A minibinder for a DUF3126 domain-containing protein

The binder covers a face of the target built from strands and loops, with exposed hydrophobic side chains in the middle, a short acidic helix at one edge and a lysine- and histidine-bearing loop at another. The target is a DUF3126 domain-containing protein from Alphaproteobacteria. Every structure and binding effect described here is computed, not measured.

Target sequence: MTPTEIARVEDYLRRTFDNPKIAVDVPKKKHLPVEMRVGDEFVGVVHRDEDEGEVSYSLNLVILEEDLPPAK

Starting binder, 88 residues: GNESEEEAKERRQERKRAKAIKVSLERAEEEVRRAGGGLSPEEREELIDLLRYFLEQLDRILKSGVMISKVEDLEKRVEALLKEVEAQ

Co-folded model of the target and the binder:
Amino acid sequence: MTPTEIARVEDYLRRTFDNPKIAVDVPKKKHLPVEMRVGDEFVGVVHRDEDEGEVSYSLNLVILEEDLPPAK
Amino acid sequence: GNESEEEAKERRQERKRAKAIKVSLERAEEEVRRAGGGLSPEEREELIDLLRYFLEQLDRILKSGVMISKVEDLEKRVEALLKEVEAQ
């Protein structure tokens, strides 16, 4: 993903989730993972998919069980 | 306990990163499988760079002591895929 592409995805996510703390970080090299955070909290990665010439972006968000409210 | 709030936060972040690497690796494994040896030279080079980056991150996580056994298993999977891609 290019830096411009990353900025556009970030803007989309901030508007769509109504959360200005959402950040999508530019990796040190263009083919390395694109990380997503909320404030200082790492939450996952953004993956660029291309299927039959159609480009889409997928989020892989990680939620640890310990961060969930208690069961029952 | 004896763990500072900052240390606990960092350990949580590292567990999340390891989980994210696992998912990214699974996607890379499927991409290689679906390509059946048909990766372009640029795709192969970029994938090799990515897999070596994963090894560097997993080694760092191992040295921090987080999720040692699962990180070692994941590291072996990354190494296996790297060898497969390099052989193409």

Binder helix 1 lies across target F42, V62 and L64, pairing basic side chains with acidic ones nearby. Binder helix 2 meets the target loop at H31, L32 and P33. All mutations are in the binder, and each mutant is compared with the parent, the best design so far.

Do R12Q, K16D and Y53L reduce binding to the target?

Result: Yes, predicted binding falls sharply. In the parent, binder R12 and K16 form salt bridges with target D67 and E41, and binder Y53 rests on target L32 and P33. The mutant cannot be placed reliably, so its contacts are unknown. Trading two positive charges for a negative one probably suits this acidic region poorly.

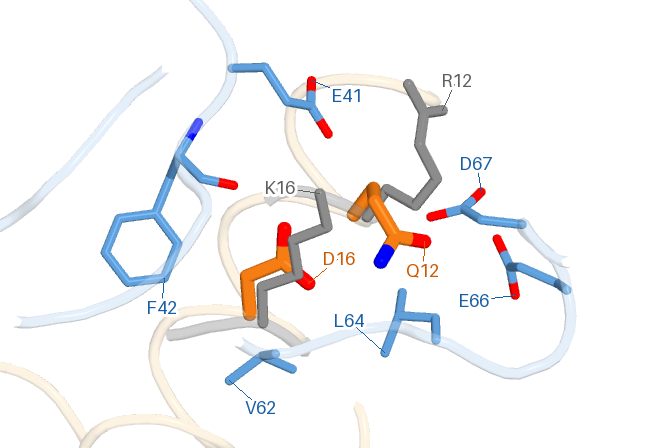
K16D and R12Q laid onto the parent's pose near target E41, F42 and D67, with old side chains gray, new ones orange and target residues blue. Each close-up shows one of several predicted models, with close polar atoms joined by dashes; some don't hold up in repeat predictions, and the text doesn't count them.

What effect do D49L and F54I have on affinity?

Result: Predicted affinity decreases. Binder L49 still touches target H31 but cannot make the aspartate's hydrogen bond, and the smaller I54 loses the phenylalanine's contact with target P33. Either loss could loosen helix 2.

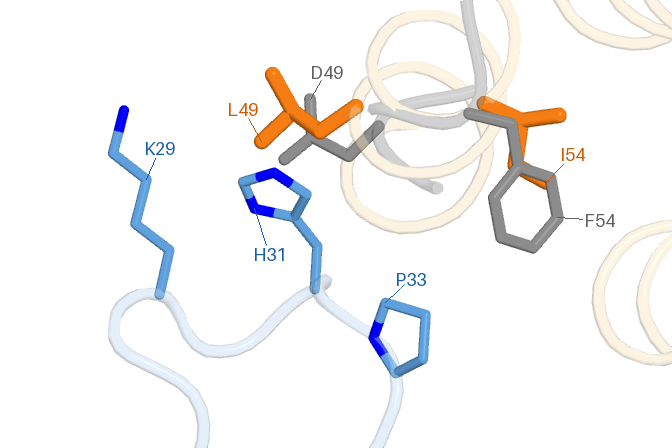
D49L and F54I with target K29, H31 and P33.

Do A20S and S24Q make a better or a worse binder?

Result: A better binder, by prediction. Binder S20 sits against target F42 as the alanine did. Binder S24 only grazed target V45, whereas the longer Q24 lies against both V45 and P33, plausibly filling a gap. Binder R27 also gains a hydrogen bond to target H47, while binder Q13 loses one to target E41. This mutant becomes the parent.

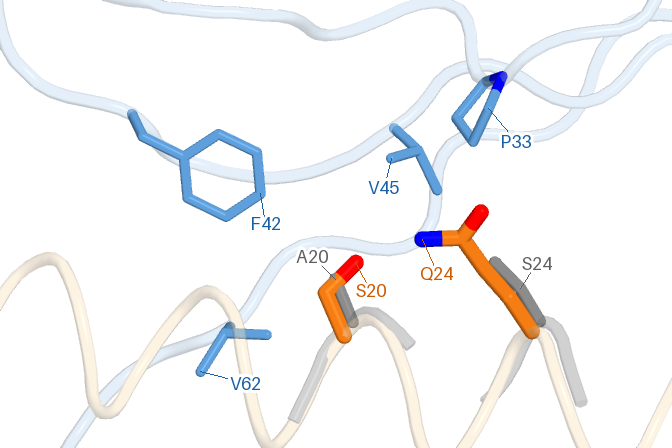
A20S and S24Q with target P33, F42, V45 and V62.

Do R34A and Q57K weaken binding?

Result: No, predicted binding holds. Neither position has a lasting contact with the target before or after, which probably explains the indifference. The parent stays.

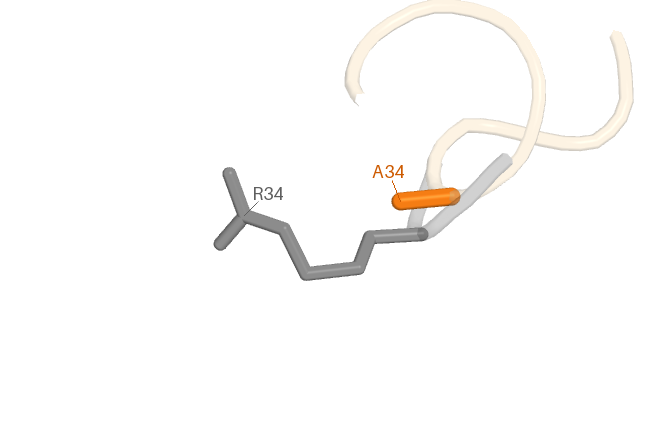
R34A, with no target residue near enough to draw.

How do R12H, R17M, S20I and V23L affect affinity?

Result: Computed affinity decreases. Binder H12 keeps only a hydrogen bond to target D67 where arginine had salt bridges to E41 and D67, and binder M17 cannot pair with target E35. Binder I20 reaches more of the hydrophobic center, but L23 leaves target N60. The added packing apparently fails to repay these losses.

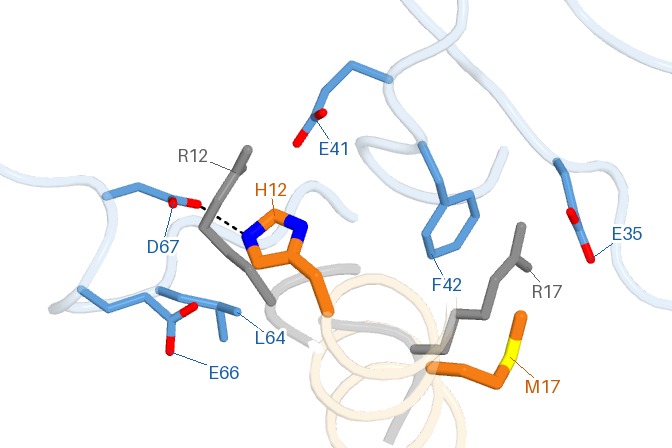
R12H and R17M near target E35, E41 and D67.

Is the binder better or worse with Q13N and Q24T?

Result: Worse, in the model. Binder N13 keeps the hydrogen bond to the backbone of target F42 and adds one to that of D40. The shorter T24 leaves target P33 and V45 and touches H47 instead, which looks like the costlier change.

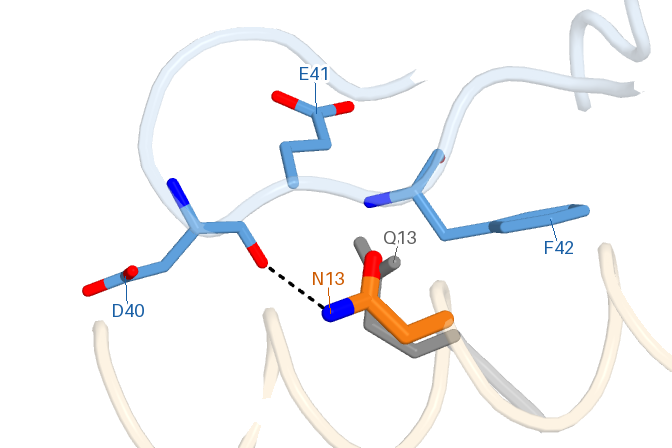
Q13N with target D40, E41 and F42.

Do E43T and D49E reduce binding?

Result: No, binding is expected to hold. Binder position 43 stays clear of the target. Binder E49 reproduces the aspartate's salt bridge to target K29 and hydrogen bond to H31, suggesting that either acid serves. Neither mutation is kept.

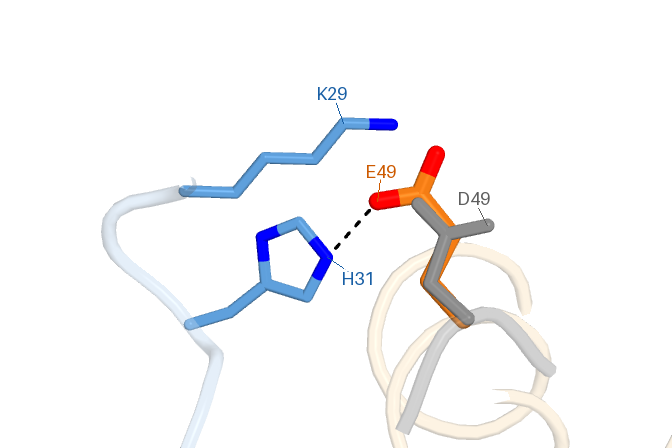
D49E with target K29 and H31.

What do D49N, L50Y and Y53E do to affinity?

Result: Predicted affinity drops steeply. The uncharged binder N49 lets go of target K29 and H31. Binder Y50 loses the leucine's contact with target P33 and merely brushes H47, while binder E53 shifts from P33 toward H31. Helix 2 seems to lose its charge pairing and hydrophobic fit together.

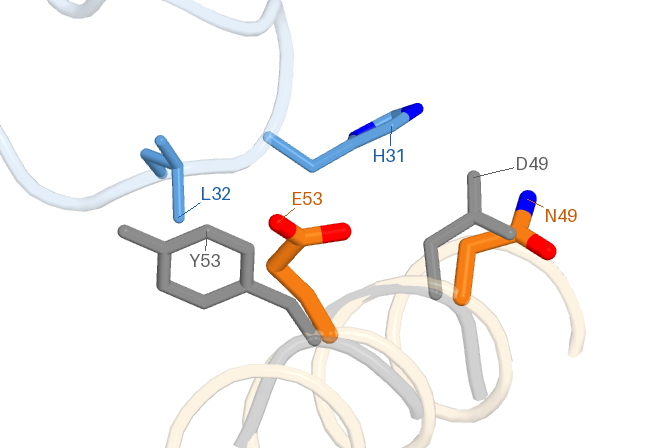
Y53E and D49N near target H31 and L32, with the old binder laid onto the new pose.

Do Q13N, K19L and E79A leave a better or a worse binder?

Result: A better one, as computed. Binder N13 again bonds to the backbone of target D40 and F42, satisfying polar groups on the target's main chain. Binder L19 offers target V62 a fully nonpolar neighbor, though it lacks the lysine's contact with L64. Position 79 is off the interface. Q13N has now appeared in both a gain and a loss, so its own share is unclear. All three mutations carry forward.

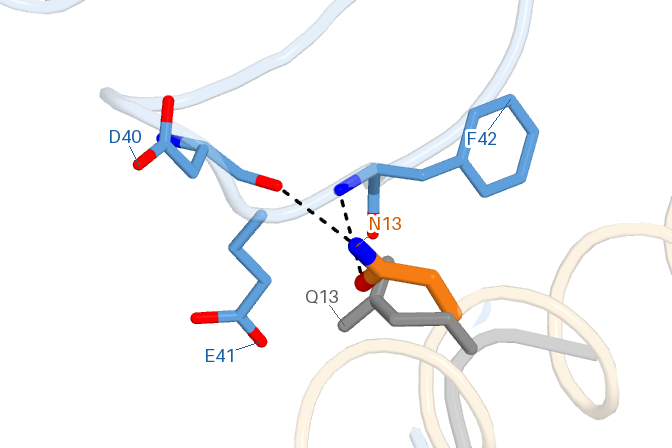
Q13N beside target D40, E41 and F42.

Do R12L, R15E, K16R and E46I weaken binding?

Result: Yes, predicted binding weakens. Binder L12 gives up the salt bridge to target D67, and binder E15 sets a negative charge beside target E66, the arginine's former partner. Binder R16 pairs with target E41 and D67, and I46 still touches target H31. The lost attraction and new repulsion probably dominate.

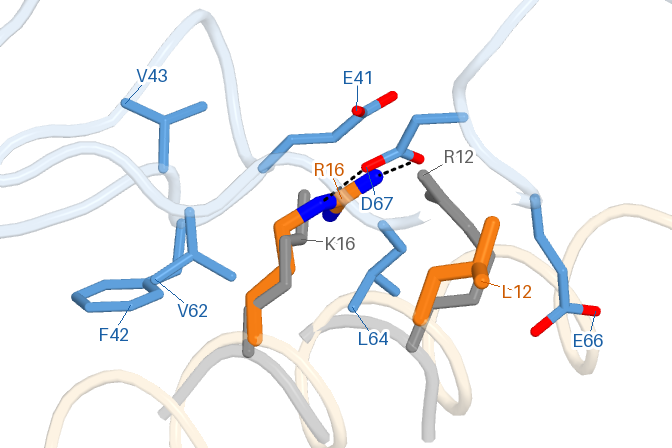
K16R and R12L near target E41, L64, E66 and D67.

How does affinity respond to R15N and R27H?

Result: Modelled affinity decreases. Binder N15 stays on target L64 but loses the salt bridge to E66, and the shorter binder H27 no longer reaches target H47. Binder R11 picks up E66, apparently without making up the difference.

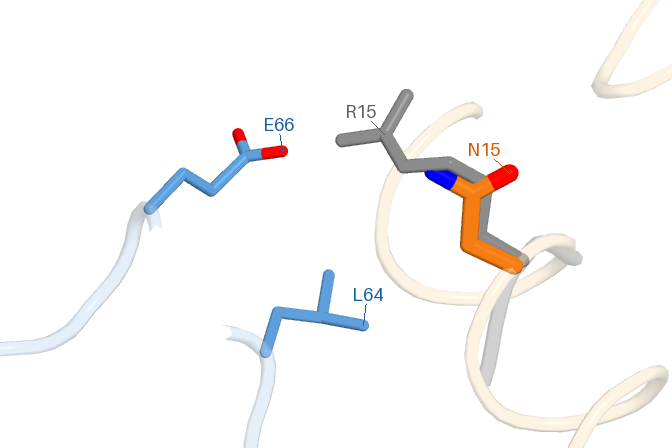
R15N with target L64 and E66.

Do K9R, R17Y, L19I and E46K make the binder better or worse?

Result: Worse, by prediction. Binder R9 touches target D40 without the lysine's salt bridge, and binder Y17 holds target E35 by a hydrogen bond instead of a charge pair. Binder I19 and K46 keep their contacts with target V62 and H31. Two lost salt bridges are a plausible cause.

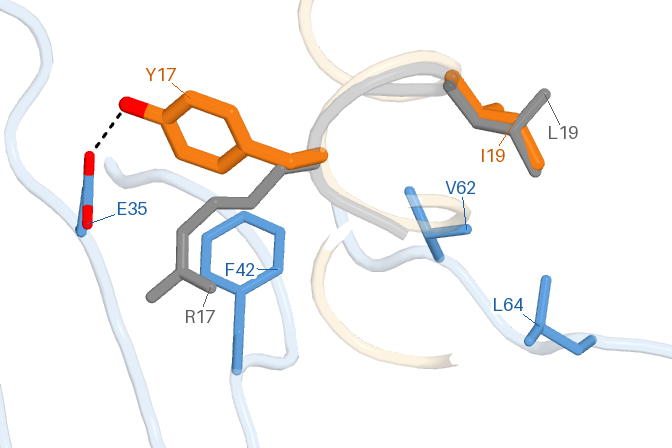
R17Y and L19I with target E35, F42, V62 and L64.

Do R15A and S20W reduce binding?

Result: Yes, they are predicted to reduce it. Binder A15 cannot pair with target E66. The bulky binder W20 leaves target F42 for P33 and V45, and binder Q24 loses both of those contacts, as though crowded out.

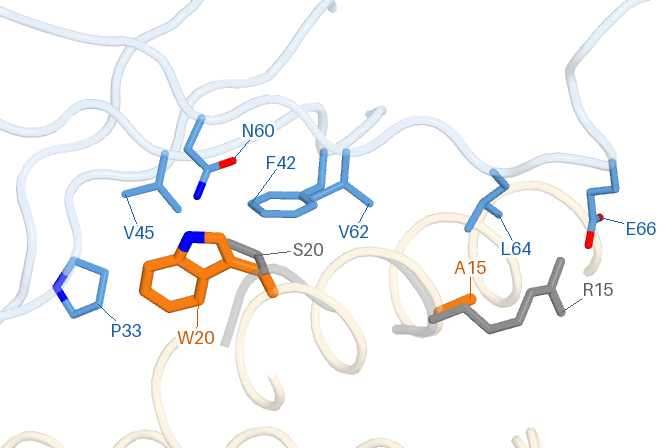
S20W and R15A near target P33, F42, V45 and E66.

What is the effect of R15E and K16L on affinity?

Result: Expected affinity decreases. Binder E15 again faces the like charge of target E66. Binder L16 keeps the lysine's packing on target F42, V62 and L64 but drops its salt bridge to E41 and its bond to the F42 backbone, seemingly with nothing in return.

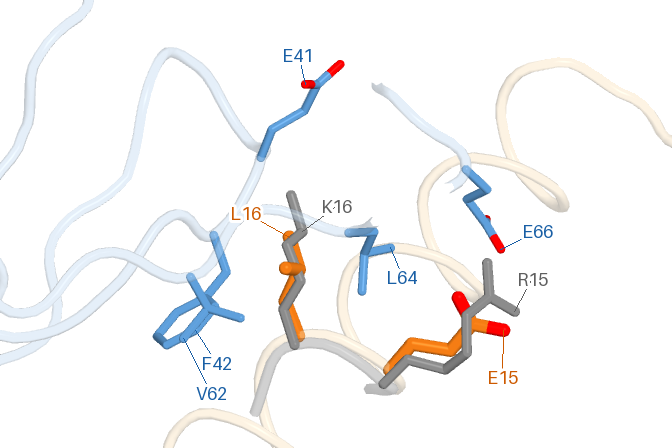
K16L and R15E near target E41, F42, L64 and E66.

Is the binder better or worse with K9Q and E46N?

Result: Neither; it is predicted to stay comparable. Binder Q9 trades a salt bridge with target D40 for contact with E41, and binder N46 still touches target H31. That salt bridge thus looks dispensable, which shifts suspicion for the earlier K9R mutant onto its other mutations. The parent stays.

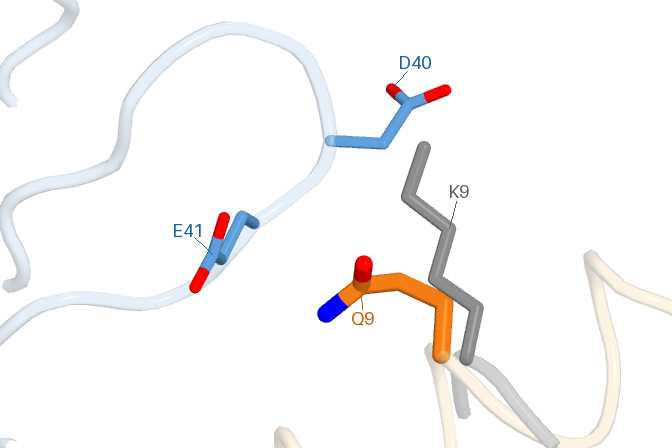
K9Q with target D40 and E41.

Do R15Q, K16S, Q24L and Y53E weaken binding?

Result: Yes, computed binding weakens. Binder Q15 only skims target L64 and E66, and the small S16 retains only target F42, so two salt bridges disappear. Binder L24 preserves contact with target P33 and V45, but E53 comes away from L32 and P33. Both helices appear to lose grip.

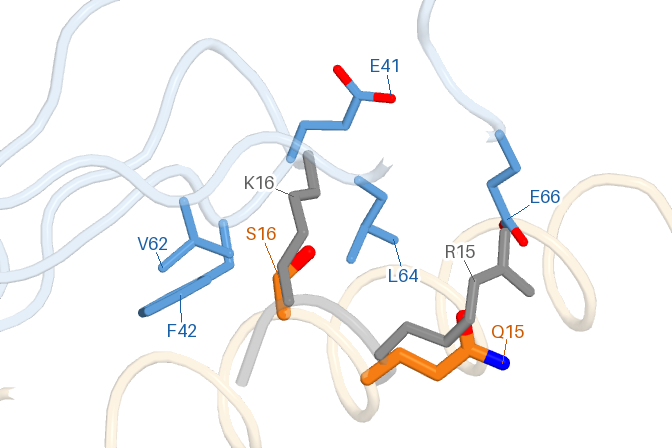
K16S and R15Q near target E41, F42, L64 and E66.

How do N13D, R17P, V23F and L50M change affinity?

Result: Predicted affinity falls a long way. Binder D13 loses the backbone hydrogen bonds, perhaps because it lacks an amide donor and faces acidic target D40 and E41. Binder P17 loses the salt bridge to target E35 and may strain helix 1. Binder F23 adds contact with target H47, and M50 stays on target P33.

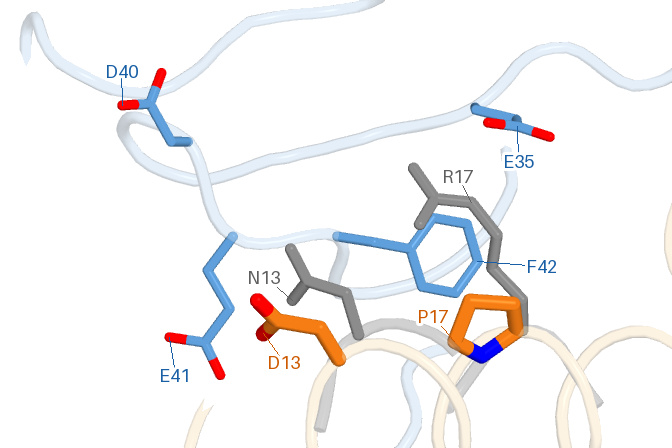
N13D and R17P with target E35, D40, E41 and F42.

Do A8E, K16W, V23P and E72T give a better or a worse binder?

Result: A better binder, in the model. Binder W16 gives up the salt bridge to target E41, but its broad ring covers target E35, V43, G44 and V45 as well as F42, V62 and L64, and it hydrogen-bonds to the V62 backbone. Binder P23 stays on target N60, and positions 8 and 72 make no lasting contact. Tryptophan is the likeliest source of the gain, though it is not tested alone. This mutant becomes the parent.

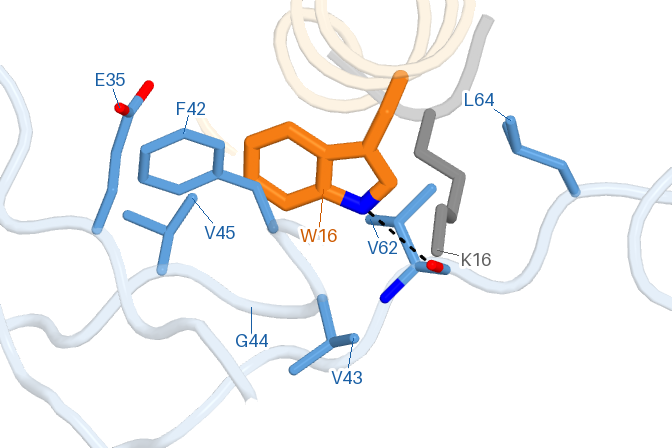
K16W with target E35, F42, V43, G44, V45, V62 and L64.

Do W16Y, R27K and F54V reduce binding?

Result: Yes, predicted binding drops sharply. Binder Y16 turns toward target L64 and D67 and uncovers V43, G44 and V45, while binder R12 loses its salt bridge to D67. Binder K27 keeps the salt bridge to target D49 but not the arginine's hydrogen bonds to H47 and S58. Binder V54 loses a marginal contact with target P33. An aromatic ring at 16 is apparently not enough, although the other mutations may share the cost.

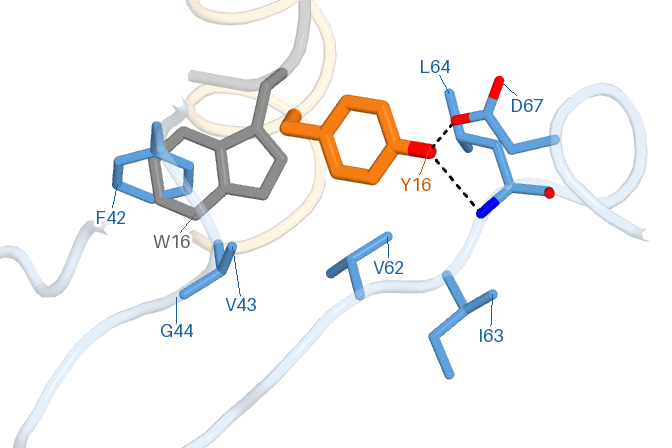
W16Y near target F42, V43, G44, L64 and D67.

The best design carries A8E, Q13N, K16W, K19L, A20S, V23P, S24Q, E72T and E79A. Its predicted binding is far better than the starting binder's, and its interface is modelled with confidence.

Final binder: GNESEEEEKERRNERWRALSIKPQLERAEEEVRRAGGGLSPEEREELIDLLRYFLEQLDRILKSGVMISKVTDLEKRVAALLKEVEAQ

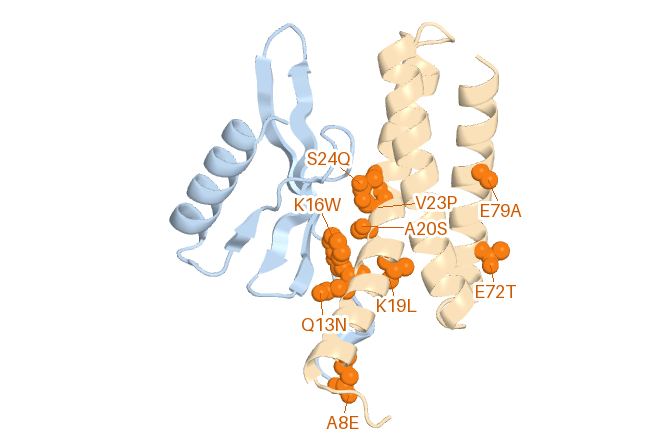
The whole final complex, with the target pale blue, the binder pale orange and side chains that differ from the start as orange spheres.

Most mutations come in groups, so preferences at single positions are inferences. At the center, the predictions favor tryptophan at binder position 16, spread over target F42 to V45, V62 and L64. Nearby they favor leucine at 19, a small residue at 20, glutamine at 24 reaching target P33 and V45, and an amide at 13 for the target backbone.

Around that center they favor arginines at binder positions 12, 15, 17 and 27, facing target D67, E66, E35 and D49 respectively. On binder helix 2 they favor an acid at 49 for target K29 and H31, with L50 and Y53 against target L32 and P33.

The predictions disfavor acids at binder positions 13, 15, 16 and 53, bulk at 20, loss of the charge at 49, and replacement of those four arginines.